# Mutating a minibinder against a DUF732 protein

The target is a DUF732 domain-containing protein from Mycobacteriaceae.

Target sequence: MIAVTAPPVARADDASFVDTVHSWGFPQSAPNLVSTAESACYFLRRGRDPQQVLERIERYTRVEADLARQFFTLAIAEFCPQYSGVI

Starting binder: SIRDRRIRRKIRIIQRKLQPLYRKNKRLIKTIQRLGRIVERLEAKAAVGKATRAEIRRAKRLTRRLERLERRLDRVFTAIPILEGRAFRLQAML

Modelled complex:
């Protein structure tokens, strides 16, 4: 168990994902970023159009399209690599 | 200063509101992922004609539950960045 009082801690493998995304300038917290990645994988699993998932990421993170695509690519690689071909 | 104490108090109030949202978000994603795998398996079975009528009914019930959970998840995703942004702007004033 990682003892951090606030915000809630991400697991250790999530930390590398968060560190990378933070290095790109995303201001969101670790749990926010991890949840965004996990939900993207869920919606892909349910068959939602990848463009719609990308647009959801843009709205939620409020970053420009290129950065949102970069996030989405990494999220798939780290959380649901079976979907690497959809974007 | 009195100003800094007021700002720090506002940040703590927001962080206290965020904790249950983080927990709810984590639970919703875990539940949605688990139920989604079950529905995926049942739908694959139905696609090859091997699902019983009970299994088809279960998949439909679980799909409706997933849709409700998805709407709840979207509400949590909307609330979290609003509160985090407010706390971030307050922190910048210190």
């Amino acid at each position: 168990m990682i003892a951090v009082t606030a915000p809630p801690v991400a697991r250790a493998d999530d930390a590398s994902f968060v560190d990378t995304v933070h290095s790109w300038g995303f201001p969101q917290s670790a749990p926010n970023l991890v949840s965004t990645a996990e939900s993207a994988c869920y919606f892909l699993r349910r068959g939602r159009d990848p463009q719609q998932v990308l647009e959801r990421i843009e709205r939620y993170t409020r970053v420009e399209a290129d950065l949102a695509r970069q996030f989405f690519t990494l999220a798939i690689a780290e959380f649901c690599p079976q979907y690497s071909g959809v974007i | 200063s009195i100003r800094d104490r007021r700002i720090r108090r506002k940040i703590r109030i927001i962080q206290r509101k965020l904790q249950p949202l983080y927990r709810k978000n984590k639970r919703l994603i875990k539940t949605i992922q688990r139920l989604g795998r079950i529905v995926e398996r049942l739908e694959a079975k139905a696609a090859v004609g091997k699902a019983t009528r009970a299994e088809i009914r279960r998949a439909k019930r679980l799909t409706r539950r997933l849709e409700r959970l998805e709407r709840r998840l979207d509400r949590v995703f909307t609330a979290i960045p609003i509160l985090e942004g407010r706390a971030f702007r307050l922190q910048a004033m210190l």

Every structure and effect described here comes from a prediction model, and none is a measurement.

## Mutant 1: F88L

F88, in the binder's second helix, has no consistent contact with the target. What happens when it becomes leucine?

Result: Computed binding goes up sharply, and F88L joins the incumbent, the best design so far. L88 rests against target P27, suggesting that leucine fits this nonpolar loop residue better than a rigid ring does. Elsewhere, binder E43 gains a salt bridge to target R46, while binder N25 loses its hydrogen bond to target S35.

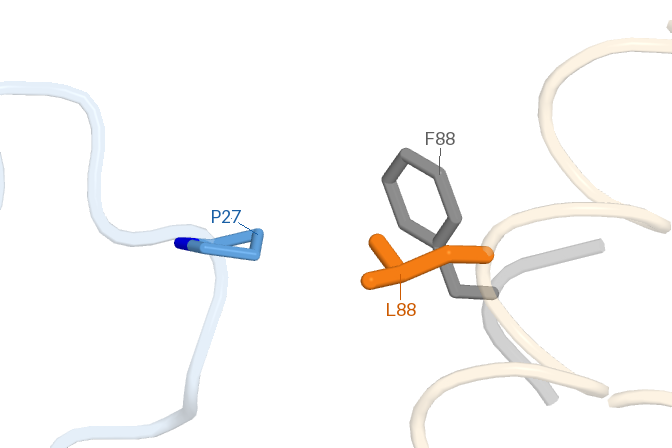
F88L beside target P27, with the old side chain in gray, the new one in orange and target residues in blue. These views use one predicted model apiece and draw its polar contacts as dashes; the text follows the consensus of the predictions, so the two can differ.

## Mutant 2: F77L

Binder F77, in the second helix, lies across target S35, T36, S39, R56 and Y60. Can leucine do the same here?

Result: The mutation is predicted to be deleterious, and F77 stays. Of those partners, L77 keeps only Y60. The broad ring probably covers a surface that leucine cannot span.

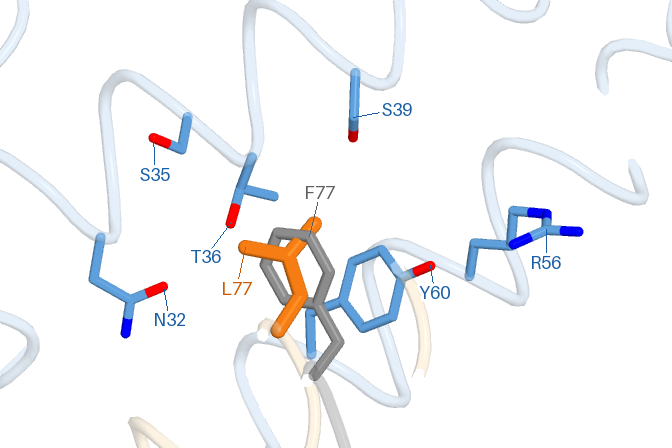
F77L with target N32, S35, T36, S39, R56 and Y60.

## Mutant 3: V39W and E84H

In the binder's first helix, V39 grazes target R46. In the second, E84 hydrogen-bonds to target S29 and N32. How do tryptophan and histidine fare in their places?

Result: The pair is predicted to be neutral and is not carried forward. W39 leans on target R46, while H84 loses the hydrogen bonds and only brushes target P27 and Q28. A gain may offset a loss, but neither mutation is tested alone.

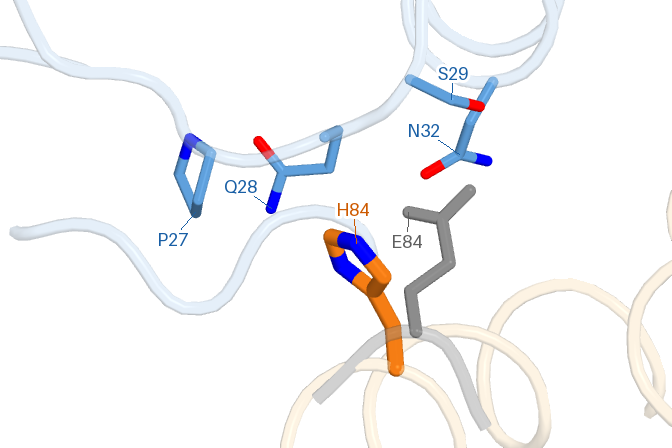
E84H with target P27, Q28, S29 and N32.

## Mutant 4: I29K

Binder I29, in the first helix, sits against target S35 and E38. With that glutamate nearby, what does lysine do?

Result: This mutant is expected to be a much weaker binder, and the model cannot place it reliably. Isoleucine's compact, nonpolar shape may matter more than a possible salt bridge.

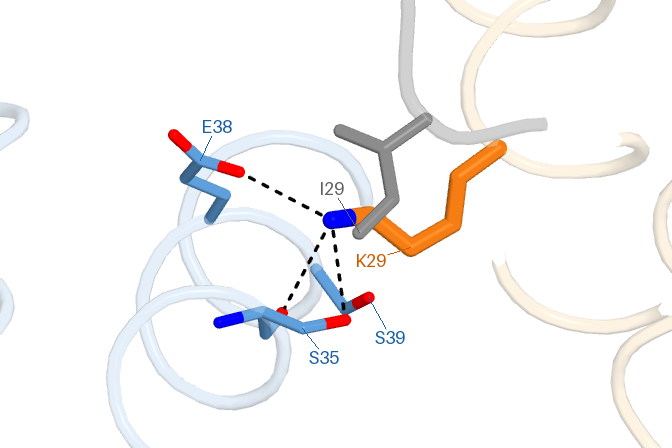
I29K with target S35, E38 and S39.

## Mutant 5: Y22F and E40D

Both positions are in the binder's first helix. Y22 hydrogen-bonds to target S29 and touches P31, while E40 lies along target R45. What follows from trimming both?

Result: Computed binding falls steeply, leaving no trustworthy complex. Phenylalanine lacks the hydrogen-bonding hydroxyl and aspartate has a shorter reach, so either could be responsible.

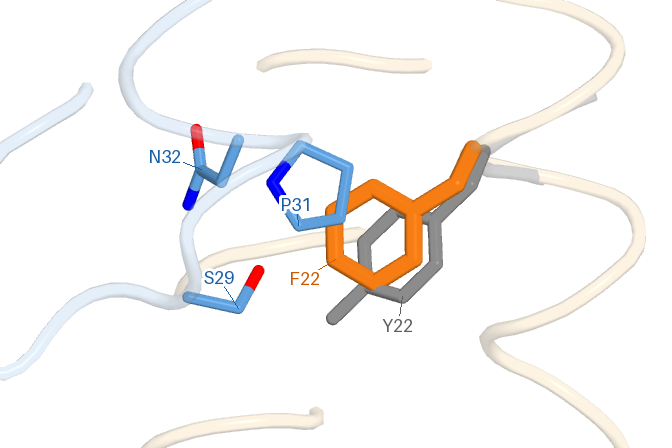
Y22F laid onto the earlier design's pose, with target S29, P31 and N32.

## Mutant 6: I29R

Arginine offers a longer, more versatile positive side chain than lysine. How does it serve in place of binder I29, against target S35 and E38?

Result: The mutant is predicted to bind far worse, and its placement is uncertain. Both substitutions suggest that this spot suits a branched hydrocarbon better than a long, charged chain.

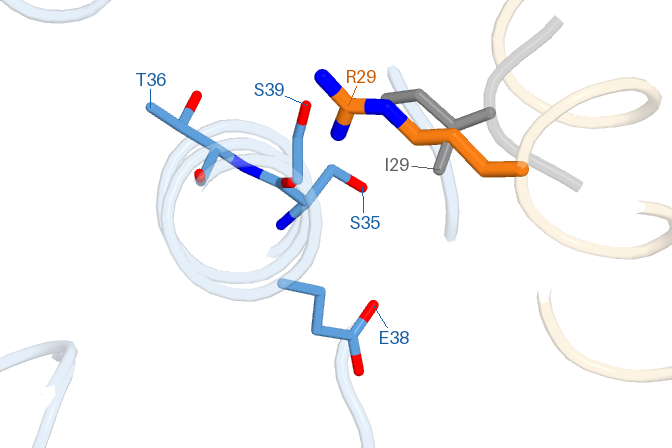
I29R with target S35, T36, E38 and S39.

## Mutant 7: T63R

T63, in the binder's second helix, makes only glancing contact with target R46. What does arginine bring here?

Result: T63R is predicted to be strongly deleterious, and no dependable binding mode emerges. Crowding or repulsion between the two arginines is a plausible cause.

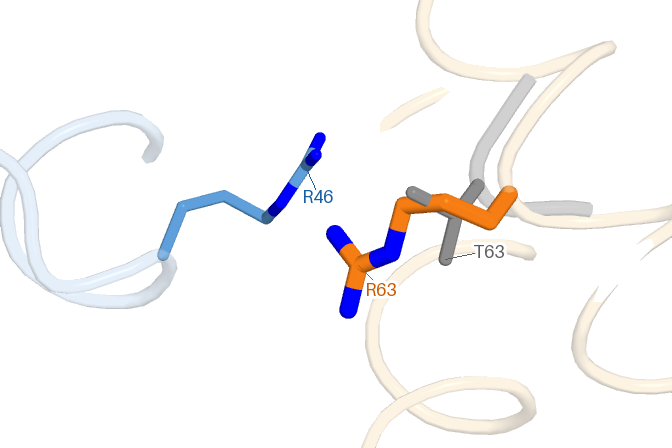
T63R beside target R46.

## Mutant 8: I32F and E40Q

In the binder's first helix, I32 contacts target Y42 and E40 contacts target R45. What if the first becomes aromatic and the second uncharged?

Result: Computed binding drops heavily, and the model finds no convincing arrangement. The ring may be too bulky beside target Y42, or target R45 may need an acidic partner. The double mutant cannot distinguish these explanations.

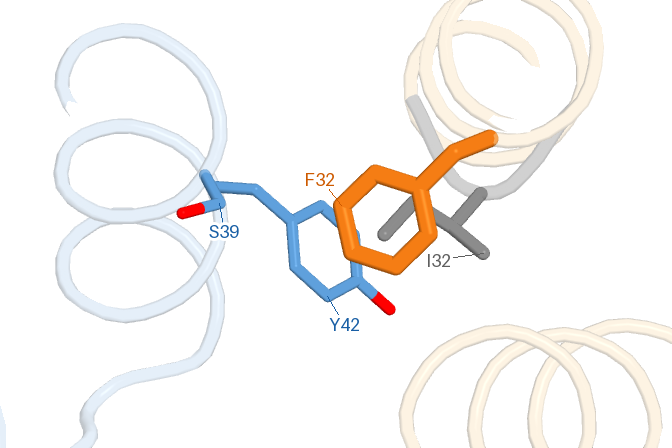
I32F with target S39 and Y42.

## Mutant 9: F77T

Binder F77 spans target S35, T36, S39, R56 and Y60, a patch rich in hydroxyl groups. Does threonine, with its own hydroxyl, suit it?

Result: A much weaker binder is expected, with no reliable docking. As with leucine, the likely problem is losing the ring's coverage.

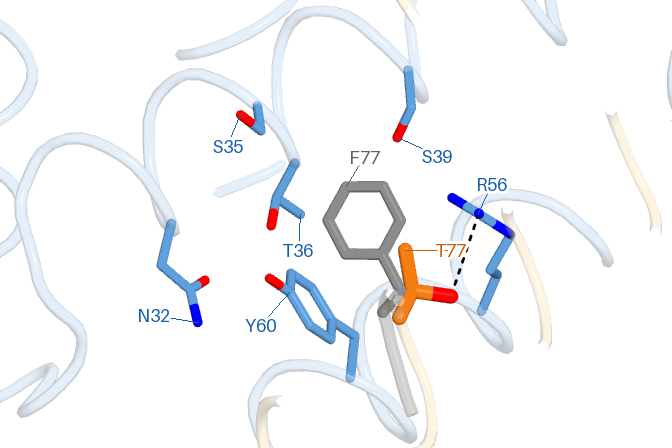
F77T with target N32, S35, T36, S39, R56 and Y60.

## Mutant 10: L73T and D74F

In the binder's second helix, L73 lightly touches target S39, F43 and R56. Its neighbor D74 forms a salt bridge with target R56 and a hydrogen bond with Y60. How do threonine and phenylalanine compare?

Result: Together they are predicted to bind much worse, and the complex is poorly defined. Phenylalanine cannot form the salt bridge, but threonine also removes nonpolar bulk and favors helices less, so the cause is unresolved.

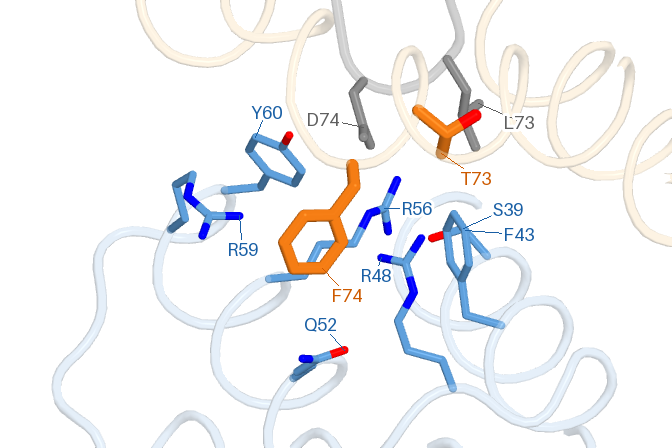
D74F and L73T laid onto the earlier design's pose, with target S39, F43, R48, Q52, R56, R59 and Y60.

## Mutant 11: G36Q

G36, in the binder's first helix, has no side chain and no regular partner on the target. What does adding glutamine do?

Result: The mutation is predicted to be beneficial, and the incumbent now carries F88L and G36Q. Q36 reaches target Y42, R45 and R46. It probably fills a gap without adding positive charge, and may also steady the helix. Target R46 switches its salt bridge from binder E43 to E70, while binder L66 loses contact with target Y42 and binder D74 loses its hydrogen bond to target Y60.

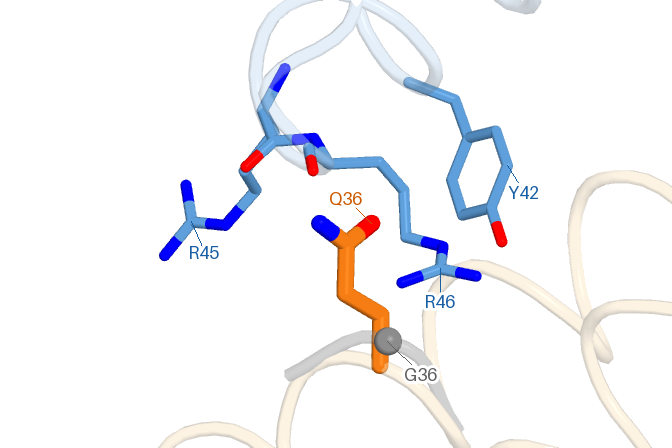
G36Q with target Y42, R45 and R46.

## Mutant 12: F77L

Binder F77 still covers target S35, T36, S39, R56 and Y60. Does leucine behave differently with Q36 in place?

Result: Computed binding goes down, this time by a large margin. L77 again retains only target Y60. New salt bridges, from binder E70 to target R48 and binder D74 to target R59, apparently cannot make up for the ring.

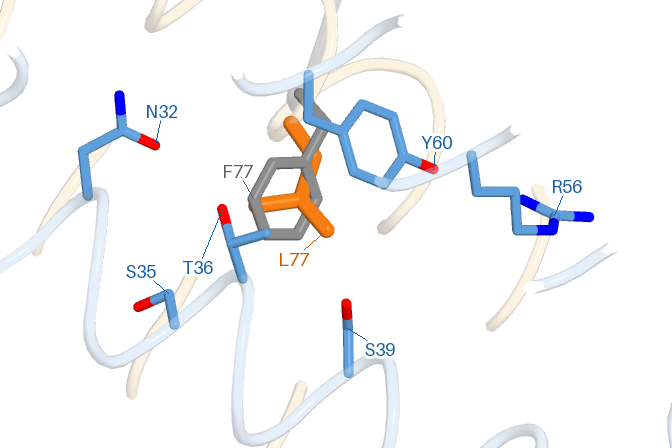
F77L with target N32, S35, T36, S39, R56 and Y60.

## Mutant 13: R37D and D74W

Binder R37, in the first helix, sits near the like charge of target R45. Binder D74 pairs with target R56 and touches Y60. What comes of reversing the first charge and replacing the second with tryptophan?

Result: The combination is predicted to be severely deleterious, and the model cannot settle on a complex. Both mutants that put an aromatic at binder position 74 fare poorly, hinting that the salt bridge matters, though each carries a second mutation.

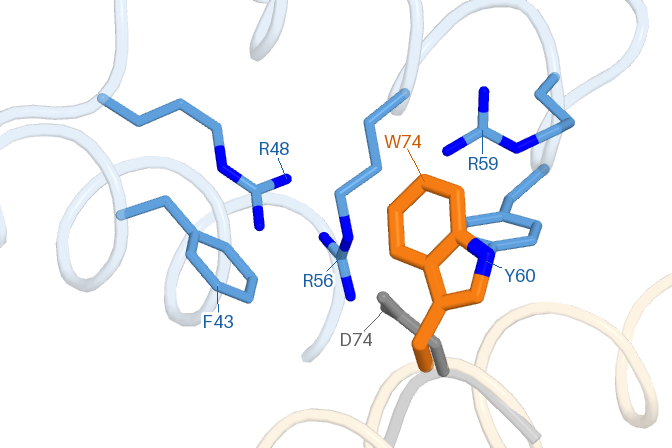
D74W laid onto the earlier design's pose, with target F43, R48, R56, R59 and Y60.

## Mutant 14: P81M

P81, in the binder's second helix, nestles against target Y60 and R62. How does flexible methionine compare with rigid proline?

Result: This mutant is predicted to bind far worse, and its position on the target is unclear. With no reliable contacts to inspect, the reason remains open.

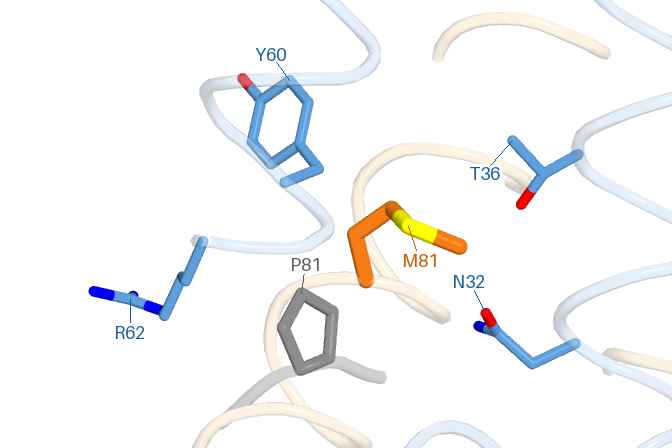
P81M with target N32, T36, Y60 and R62.

## Mutant 15: I32M and P81M

Binder I32 touches target Y42, and binder P81 touches target Y60 and R62. What if both become methionine?

Result: The double mutant is expected to be a stronger binder and becomes the incumbent. Both methionines keep their predecessors' partners. Binder L66 regains target Y42 as Q36 lets go of it, and binder D74 gains a backbone hydrogen bond with target Y60.

Since P81M alone is predicted to be harmful, I32M evidently changes the picture, perhaps by letting the helices settle differently around target Y42. Whether M81 contributes is unknown, because I32M is never tested alone.

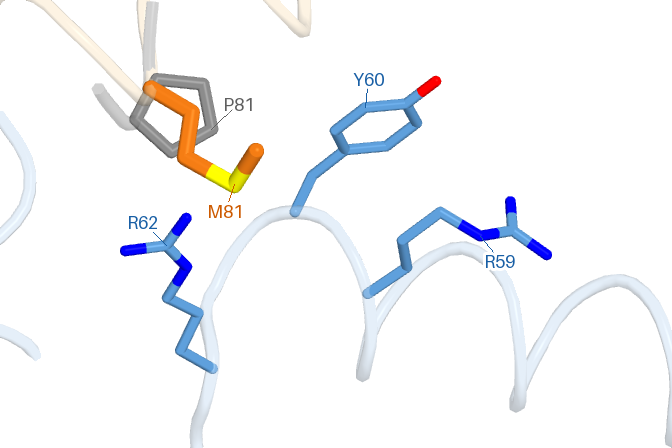
P81M with target R59, Y60 and R62.

## Mutant 16: E84Q

Binder E84 hydrogen-bonds to target N32 and to both the side chain and backbone of S29. Can glutamine, similar in size but uncharged, stand in?

Result: Computed binding declines sharply, so E84 stays. Q84 still touches target N32 but loses the hydrogen bonds. Binder Y22 also loses its bond to target S29, and binder I29 and Q36 slip off target S35 and R46, respectively. Glutamate may be the better acceptor for this loop. The neutral V39W/E84H mutant, however, suggests its bonds can be spared in some settings.

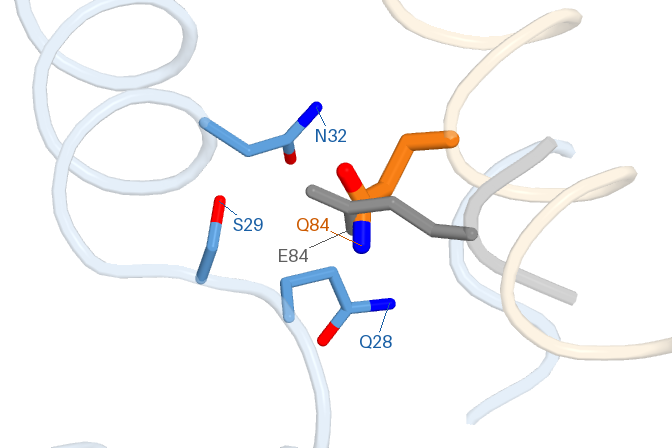
E84Q with target Q28, S29 and N32.

## The best design

The best design is mutant 15, carrying I32M, G36Q, P81M and F88L. It is predicted to bind far better than the starting binder, and the model is confident in its interface.

Final binder: SIRDRRIRRKIRIIQRKLQPLYRKNKRLIKTMQRLQRIVERLEAKAAVGKATRAEIRRAKRLTRRLERLERRLDRVFTAIMILEGRALRLQAML

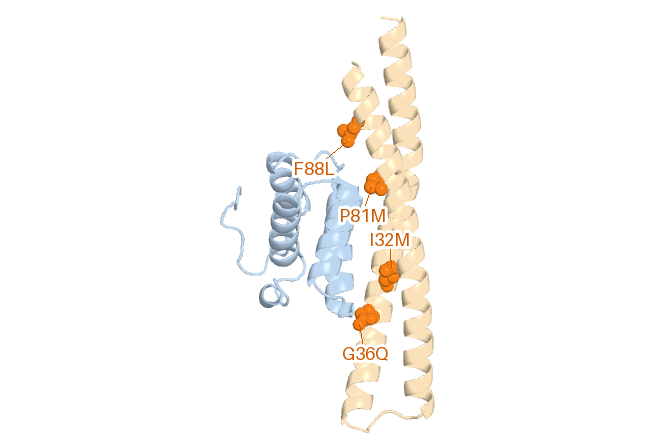
The final complex, with the target in pale blue, the binder in pale orange and side chains that differ from the start as orange spheres.

## What this target wants

The predictions favor a broad aromatic ring at binder position 77, covering target S35, T36, S39, R56 and Y60. They also favor nonpolar side chains at binder positions 29 and 88: isoleucine against target S35 and E38, and leucine against target P27. Methionines at binder positions 32 and 81, facing target Y42 and Y60, are supported as a pair.

The target's arginines appear to suit acidic or neutral polar partners. Binder Q36 lies against target R45 and R46, while binder E40, E70 and D74 pair with target R45, R46 and R56, respectively. At the target's S29 loop, the favored design supplies hydrogen bonds from E84 and Y22. The evidence for binder Y22, E40 and D74 comes from double mutants, and E70 is never varied.

On the binder, the predictions argue against smaller side chains at 77, positive charges at 29 or 63, glutamine at 84, and P81M without I32M. More tentatively, they also disfavor aromatics at 74.